# Mutating an antibody Fv against a Bacillota transposase

The target is a transposase from Bacillota, possibly a single domain of it: MKWDQIRNQYPERWVLVEALSAYSMNHKRNIEEMSVIAGYTNPKEAWSSYKNLHLLEPTRELYVFYTGNDYIEVIEQPFTGIRGLQ

The starting Fv, with heavy (HC) and light (LC) chains each numbered sequentially: VH: QVQLVQSGAEVKETGESLNISCKVSGNSSTAGWTSWVRQMPGNGLEWMGRIYLRNSDTNYRPSFQGHVTISADKSTSTAYLQWRSLKASDTAMYYCAREEVTSEEDTVSTDILEIWGQGTMVTVSS VL: EIVMTQSPLTLPVTPGAPASISCRSSQSLLVNNTFNLLDWYLQKPGQSPQLLIYLASFRESGVPDRFSGSGSGTDFTLKISRVEAEDVGVYYCMQTLVGFDFGQGTRLEIK

Predicted complex (target, then binder):
């Protein structure tokens, strides 16, 4: 799904997504297509679900976005990840 | 609604032992992590460690490891903070705090301290 | 251990005026370009701490909308759009990336 389709199907939600088609340019990750794993009204649940799935499957390209935003932007970081969390 | 009720204030002498408690009441009282936080007189907050009531898994701030013991009784949903031998520098307010649990199943912690006890004042005279 | 540095340490404010509190961390708190592991607490005089803001920018239930959190990485800000008398107390940021470390606190006072 593209971002505008996700926004229509999951209005006013934090969505846990996996990137299906993405590329990096100028230190930005451009995500063209995503699959929606789940949508949440409570950002604490989105955080907990993201953290759980990231710890179990760290190679998956997962994000949480808010569908109230017209656009998504991912700025690449040198070191990112969950450390020592349970 | 989950609540944390702590044991009453303590006045002790150096070298004495002490055990203070934090009772968790309400839904999901044995799931989630319960932390201890110290506030020395006139100072800020300092996280000491935490325990998972259901299985007694513990994490300590390294500076507190070996100086205090965090334990639990899951049958009473109670966390404990224990000293074998108190020092004058142990004079402080002690809070318990815990995350809000969204599921009764073992889930990954949110690490957010949503619920706080009323505090237990510990005074240690030399 | 992550060093958390707040400024100012004391913040006198005229009632109704805006207030801004800074928190800086010795390392980035941003996880996977998604979450900043930084929470804000208020301790009112004679009371236990209470959660205000979690994950840098989300208000806890029951917290007035005059409170807002912002920032990312190493620089974070708590803002109060219009300070009220009930806002007096000490504000703490806390990181949760590696263990738990509080900032030293910012005392908000009405002048």
């Amino acid at each position: 799904m593209k971002w505008d389709q996700i926004r229509n199907q999951y209005p006013e939600r934090w969505v846990l997504v996996e990137a299906l088609s993405a590329y990096s340019m100028n230190h930005k990750r451009n995500i063209e297509e995503m699959s929606v794993i789940a949508g949440y009204t409570n950002p604490k649940e989105a955080w907990s679900s993201y953290k759980n799935l990231h710890l179990l499957e760290p190679t998956r390209e997962l994000y949480v976005f808010y569908t109230g935003n017209d656009y998504i932007e991912v700025i690449e970081q040198p070191f990112t990840g969950i450390r020592g969390l349970q | 609604q989950v609540q944390l009720v702590q044991s009453g204030a303590e006045v002790k002498e150096t070298g004495e032992s002490l055990n203070i408690s934090c009772k968790v009441s309400g839904n999901s009282s044995t799931a989630g992590w319960t932390s201890w936080v110290r506030q020395m007189p006139g100072n800020g907050l300092e996280w000491m460690g935490r325990i998972y009531l259901r299985n007694s898994d513990t994490n300590y701030r390294p500076s507190f490891q070996g100086h205090v013991t965090i334990s639990a009784d899951k049958s009473t949903s109670t966390a404990y903070l224990q000293w074998r031998s108190l020092k004058a520098s142990d004079t402080a307010m002690y809070y318990c705090a815990r995350e809000e649990v969204t599921s009764e199943e073992d889930t990954v912690s949110t690490d957010i301290l949503e619920i706080w006890g009323q505090g237990t004042m510990v005074t240690v005279s030399s | 251990e992550i060093v958390m540095t707040q400024s100012p340490l004391t913040l006198p404010v005229t009632p109704g005026a805006p207030a801004s509190i800074s928190c800086r961390s010795s390392q980035s708190l941003l996880v996977n370009n998604t979450f900043n592991l930084l929470d804000w607490y208020l301790q009112k005089p004679g009371q236990s701490p209470q959660l205000l803001i979690y994950l840098a920018s989300f208000r806890e239930s029951g917290v007035p909308d005059r409170f807002s959190g912002s920032g990312s990485g190493t620089d974070f800000t708590l803002k109060i759009s219009r300070v009220e008398a009930e806002d007096v107390g000490v504000y703490y940021c806390m990181q949760t990336l590696v263990g738990f470390d509080f900032g030293q606190g910012t005392r908000l006072e009405i002048k």

All structures and outcomes here come from computational prediction, and none is measured in an assay.

## Step 1: LC F100Q

What is the expected effect of LC F100Q on binding? It is expected to enhance binding, and the variant becomes the baseline.

Neither side chain at this CDR-L3 position makes steady contact with the target, so the effect is presumably indirect. HC T102 gains a hydrogen bond to target S48 and HC D106 meets target N52, while HC T110 loses its backbone bond to target W47 and LC N33 leaves target V74.

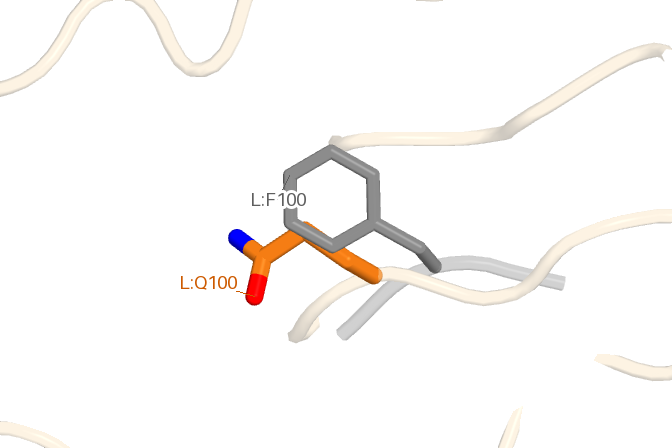
LC F100Q, with the old side chain gray and the new one orange; target residues, blue in close-ups, are too distant to appear here. The close-ups each come from a single predicted structure, whose polar contacts are dashed; some don't hold up in repeat predictions, and the text doesn't count them.

## Step 2: HC T102I/D106E

Is a colleague right that HC T102I/D106E binds more poorly than the baseline? No, it is predicted to bind more strongly, and both mutations carry forward.

In CDR-H3, HC T102 hydrogen-bonded to target S48, whereas isoleucine lies against target K44 and E45. The longer HC E106 keeps the contact with target N52 and takes over bonding to S48. The pair may thus add nonpolar contact while keeping S48 satisfied, though their contributions cannot be separated.

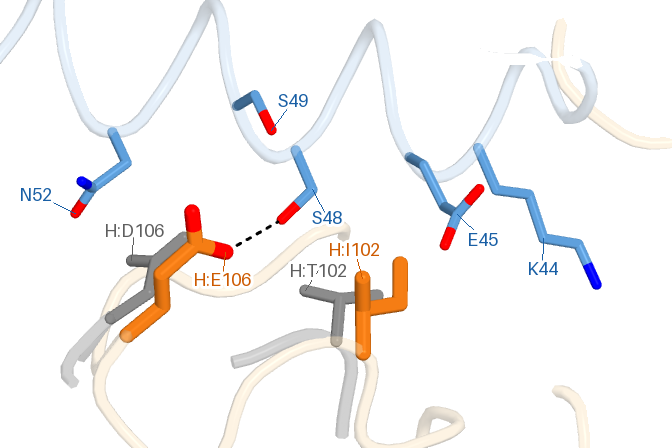
HC T102I/D106E with target K44, E45, S48 and N52.

## Step 3: LC N32W/G99E

Imagine a version differing from the baseline only by LC N32W/G99E: how would its affinity compare? Predicted affinity is far lower, so the baseline stays.

LC N32, in CDR-L1, rests against target Y50 and Y63 and hydrogen-bonds to the backbone of target L62 and V64. Tryptophan touches target W47, Y50, H54 and L85 and bonds to H54, but gives up the backbone bonds. LC 99 has no steady contact either way. Losing the backbone bonds is a plausible cause.

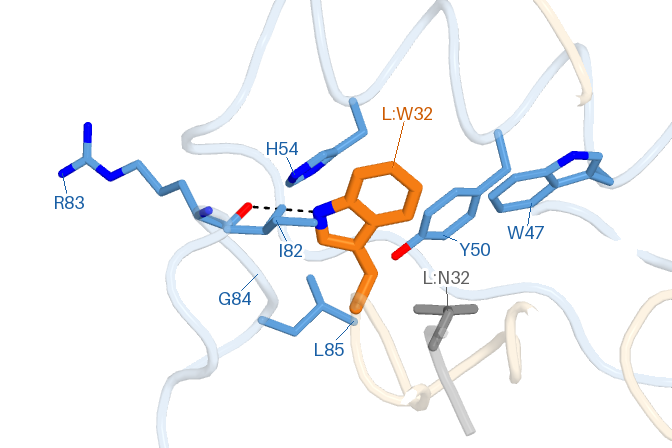
LC N32W with target W47, Y50, H54 and L85.

## Step 4: LC N32W/N36S

Should we expect LC N32W/N36S to boost binding? No, expect a decline, and the pair is dropped.

LC W32 now lies against target W47, Y50, Y63 and V64, again without asparagine's backbone bonds. Neighboring LC N33 switches its backbone partner from target I75 to E73, suggesting a shifted loop. Neither residue at LC 36 steadily touches the target.

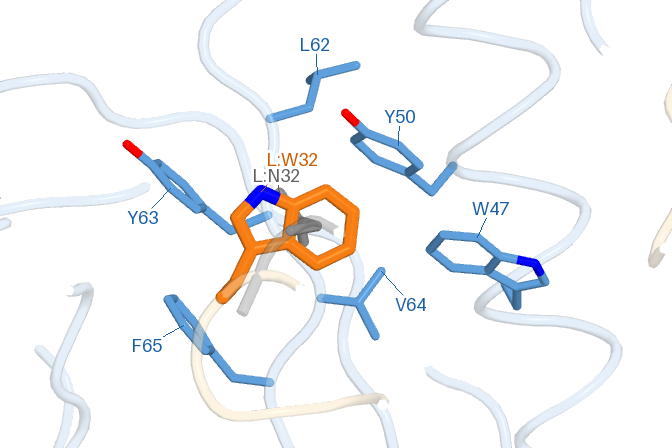
LC N32W with target W47, Y50, Y63 and V64.

## Step 5: HC V108S with LC N32W

Can HC V108S with LC N32W be regarded as beneficial? No, it is predicted to be strongly detrimental, and the baseline stands.

HC 108, in CDR-H3, trades valine's contacts with target K51, N52 and L55 for a hydrogen bond to target S48. LC W32 touches target W47, Y50 and L85 and bonds to Y50, but not to the backbone. Either mutation could contribute to the loss.

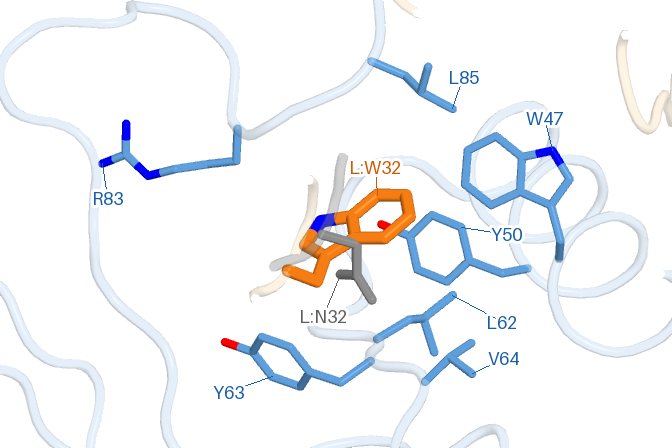
LC N32W with target W47, Y50 and L85.

## Step 6: HC V108S

What should HC V108S alone do to binding? It is expected to have essentially no effect, and is not adopted.

Serine again swaps valine's contacts for a bond to target S48, while HC E106 lets go of target S48 and N52. HC T110 regains its backbone bond to target W47. The gains and losses appear to cancel, which points to LC N32W as the problem in step 5.

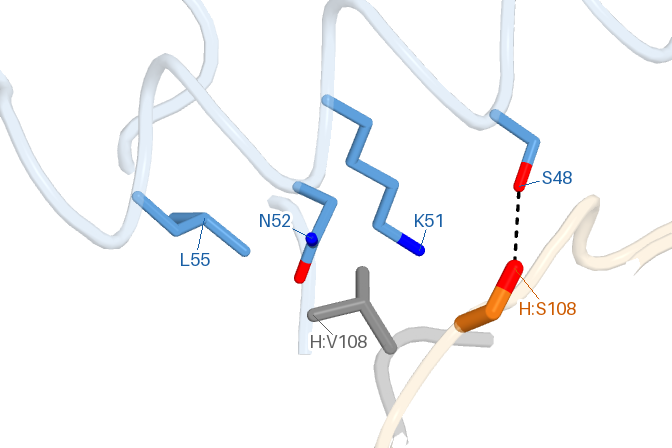
HC V108S with target S48, K51, N52 and L55.

## Step 7: HC I102T/E114L

Is it true that HC I102T/E114L binds more poorly than the baseline? Yes, according to the prediction, so it is set aside.

Threonine at HC 102 recovers its bond to target S48 but leaves target K44. At HC 114, also in CDR-H3, leucine only grazes K44, where glutamate formed a salt bridge. Both mutations loosen the hold on this lysine, which may explain the decline.

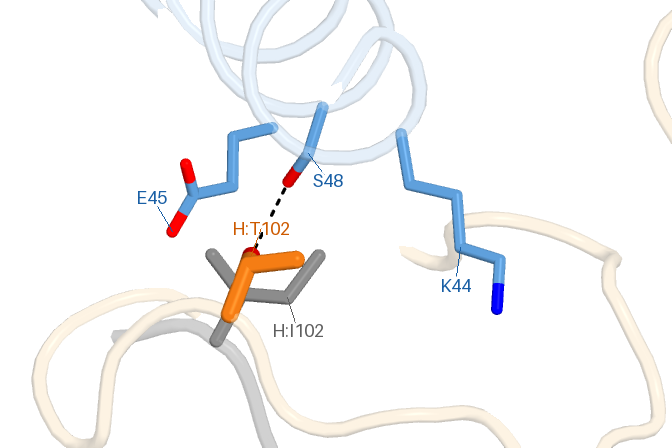
HC I102T with target K44, E45 and S48.

## Step 8: HC E100K with LC L37F

How would affinity compare with HC E100K and LC L37F together? It is predicted to be far lower, and neither is kept.

The variant cannot be placed reliably on the target, so its contacts are unknown. In the baseline, HC E100 in CDR-H3 forms a salt bridge with target K44, and LC L37 in CDR-L1 touches target W47. Charge repulsion from the lysine or crowding by the phenylalanine could be responsible.

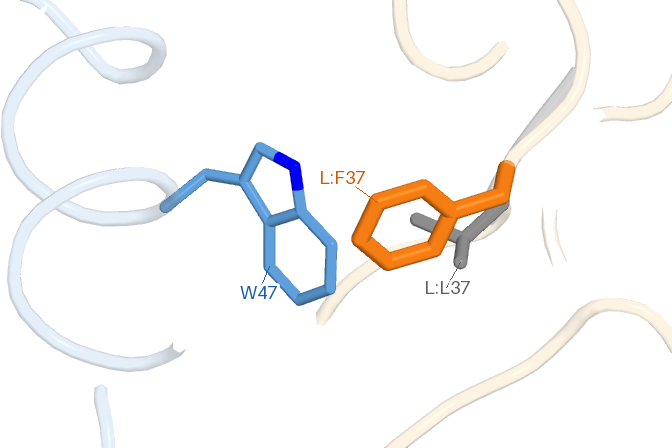
LC L37F beside target W47, with the variant laid onto the earlier design's pose.

## Step 9: LC T34L/Y54P

Is LC T34L/Y54P likely to boost binding? No, expect a steep decline; the baseline remains.

LC T34, in CDR-L1, touches target W14 and V64 and hydrogen-bonds to the V64 backbone. Leucine contacts target Y50, Y63 and V64 but has no hydroxyl to offer. At framework position LC 54, proline keeps tyrosine's contact with target K44 but loses P43. The HC E100 salt bridge also disappears. The missing hydroxyl, a backbone strained by proline, or both may be at fault.

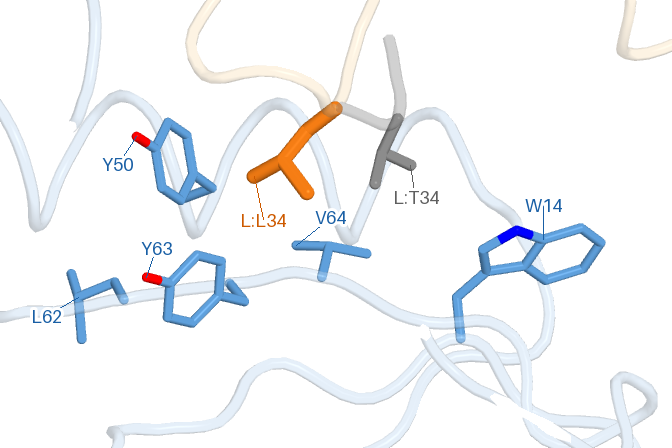
LC T34L with target W14, Y50, Y63 and V64.

## Step 10: LC N32W

Is LC N32W on its own beneficial for engaging the target? No, it is computed to be highly detrimental, and is discarded.

Tryptophan touches target W47 and Y50 but loses Y63 and the backbone bonds to L62 and V64. Nearby, LC T34 leaves target W14 and LC F35 leaves target A46. This mutation suffices for a large loss, probably because a bulky ring cannot replace a small amide that both donates and accepts hydrogen bonds along a strand.

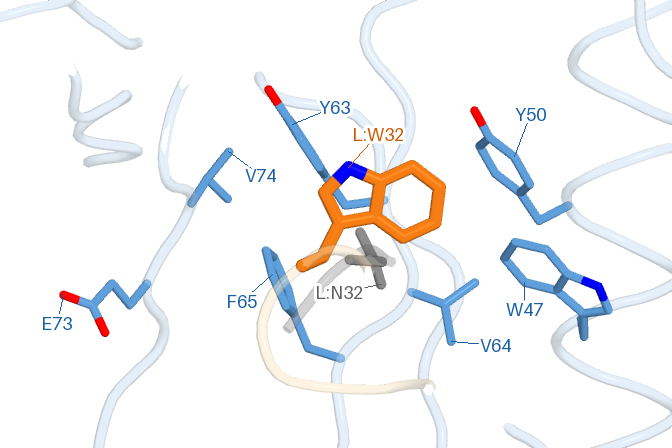
LC N32W with target W47, Y50, Y63 and V64, the old binder laid onto the new pose.

## Step 11: HC D111E with LC E60Q

What effect is expected from HC D111E with LC E60Q? They are expected to diminish binding, so the baseline holds.

HC 111, in CDR-H3, keeps its salt bridge to target K51. LC 60, in CDR-L2, goes from a salt bridge with target K44 to a neutral hydrogen bond. The lost charge is a likely factor, but the longer HC E111 may also disturb its loop, since HC I102 and E106 lose contacts.

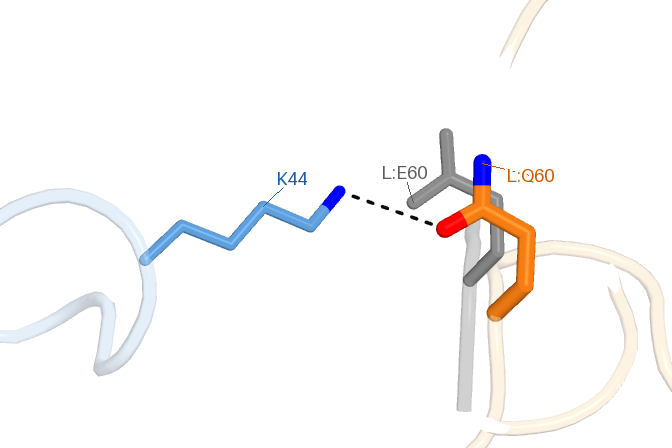
LC E60Q with target K44.

## Step 12: LC F58Y

Would a colleague be right to say that LC F58Y binds more poorly? Yes, the prediction agrees, and phenylalanine stays.

Both rings at this CDR-L2 position lie against target W14 and P43. Tyrosine adds a hydrogen bond to W14, while LC T34 loses contact with that residue. The new bond may not repay the cost of taking a hydroxyl out of water.

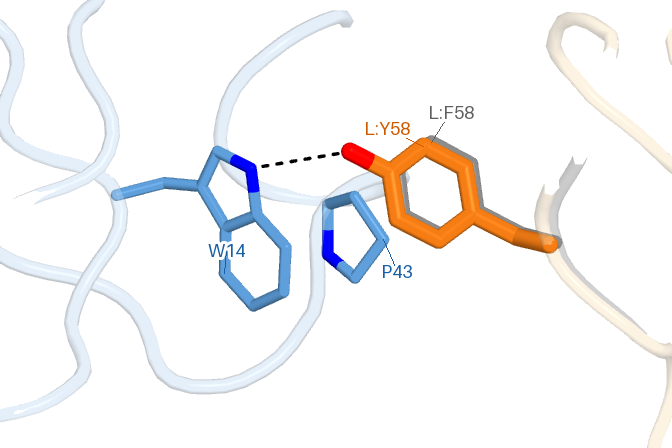
LC F58Y with target W14 and P43.

## Step 13: HC T110D

Suppose only HC T110D is introduced: where does affinity land? Far below the baseline in the prediction, so it is not retained.

Threonine in CDR-H3 sits against target S48, whereas aspartate merely brushes target K51. HC E100 loses its salt bridge to target K44, and HC E106 leaves target S48 and N52. Another charge may unsettle this already acidic loop.

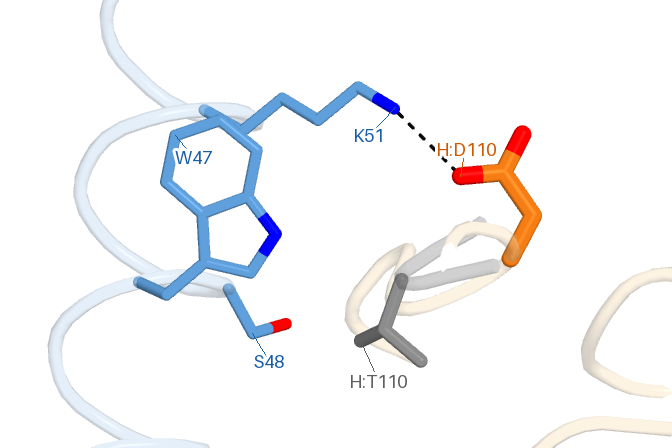
HC T110D with target W47, S48 and K51.

## Step 14: HC V108S with LC G99E

Should we expect a boost from HC V108S with LC G99E? Yes, a boost is predicted, and this becomes the baseline.

HC S108 again replaces valine's contacts with a bond to target S48, and HC E106 disengages. This time HC E105 and T107 bond to target N52, and the HC S109 backbone bonds to S48. LC 99, in CDR-L3, still has no steady target contact. Since V108S alone was neutral, G99E seems to help indirectly, though whether it needs the serine is untested.

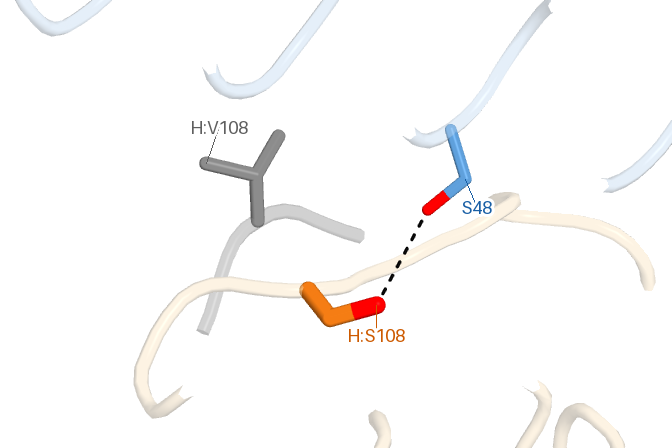
HC V108S with target S48, the old binder laid onto the new pose.

## Step 15: LC F58Y

Can LC F58Y be considered beneficial on the new baseline? No, it is predicted to be detrimental and is left out.

Tyrosine again keeps phenylalanine's contacts with target W14 and P43 and adds a bond to W14. Nothing else changes, so the contacts do not explain the decline, although the cost of burying a hydroxyl would fit both attempts.

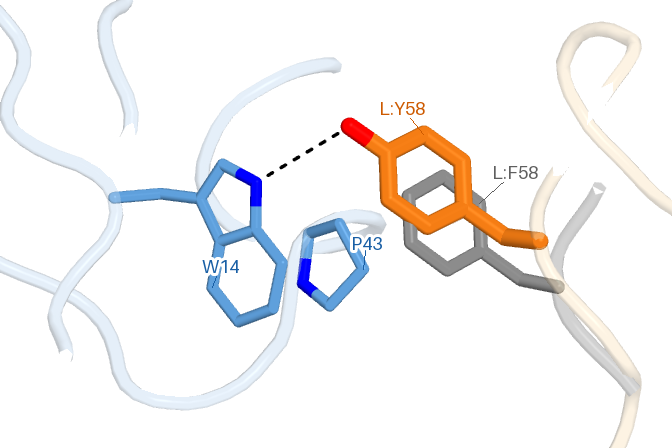
LC F58Y with target W14 and P43.

## What this target wants from a binder

The best design comes from step 14 and carries HC T102I/D106E/V108S and LC G99E/F100Q. It is predicted to bind far better than the start, with a confidently modelled interface.

Its sequence is: VH: QVQLVQSGAEVKETGESLNISCKVSGNSSTAGWTSWVRQMPGNGLEWMGRIYLRNSDTNYRPSFQGHVTISADKSTSTAYLQWRSLKASDTAMYYCAREEVISEEETSSTDILEIWGQGTMVTVSS VL: EIVMTQSPLTLPVTPGAPASISCRSSQSLLVNNTFNLLDWYLQKPGQSPQLLIYLASFRESGVPDRFSGSGSGTDFTLKISRVEAEDVGVYYCMQTLVEQDFGQGTRLEIK

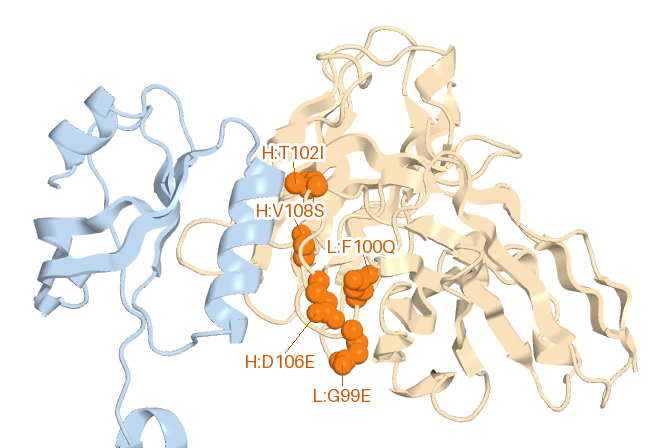
The final complex, with the target pale blue, the binder pale orange and side chains that differ from the start as orange spheres.

The predictions favor acidic side chains around the target's helical lysines: HC E100, HC E114 and LC E60 for K44, and HC D111 for K51. Beside them, HC I102 supplies nonpolar contact with target K44 and E45, while polar HC E105, T107, S108 and S109 hydrogen-bond around target S48 and N52.

Along the target's strand at L62 to V64 and the loop at I75, they favor small polar residues that bond to backbone: LC N32, N33 and T34. Hydrophobic LC V31, F35, L37 and L55 cover target W47, and LC F58 covers target W14 and P43. LC E99 and Q100 accompany predicted gains without steady contacts of their own.

The predictions argue most directly against tryptophan at LC 32, tyrosine at LC 58 and aspartate at HC 110. Removing an acid facing target K44, or combining LC T34L/Y54P, also looks unfavorable, though that evidence comes only from paired mutations.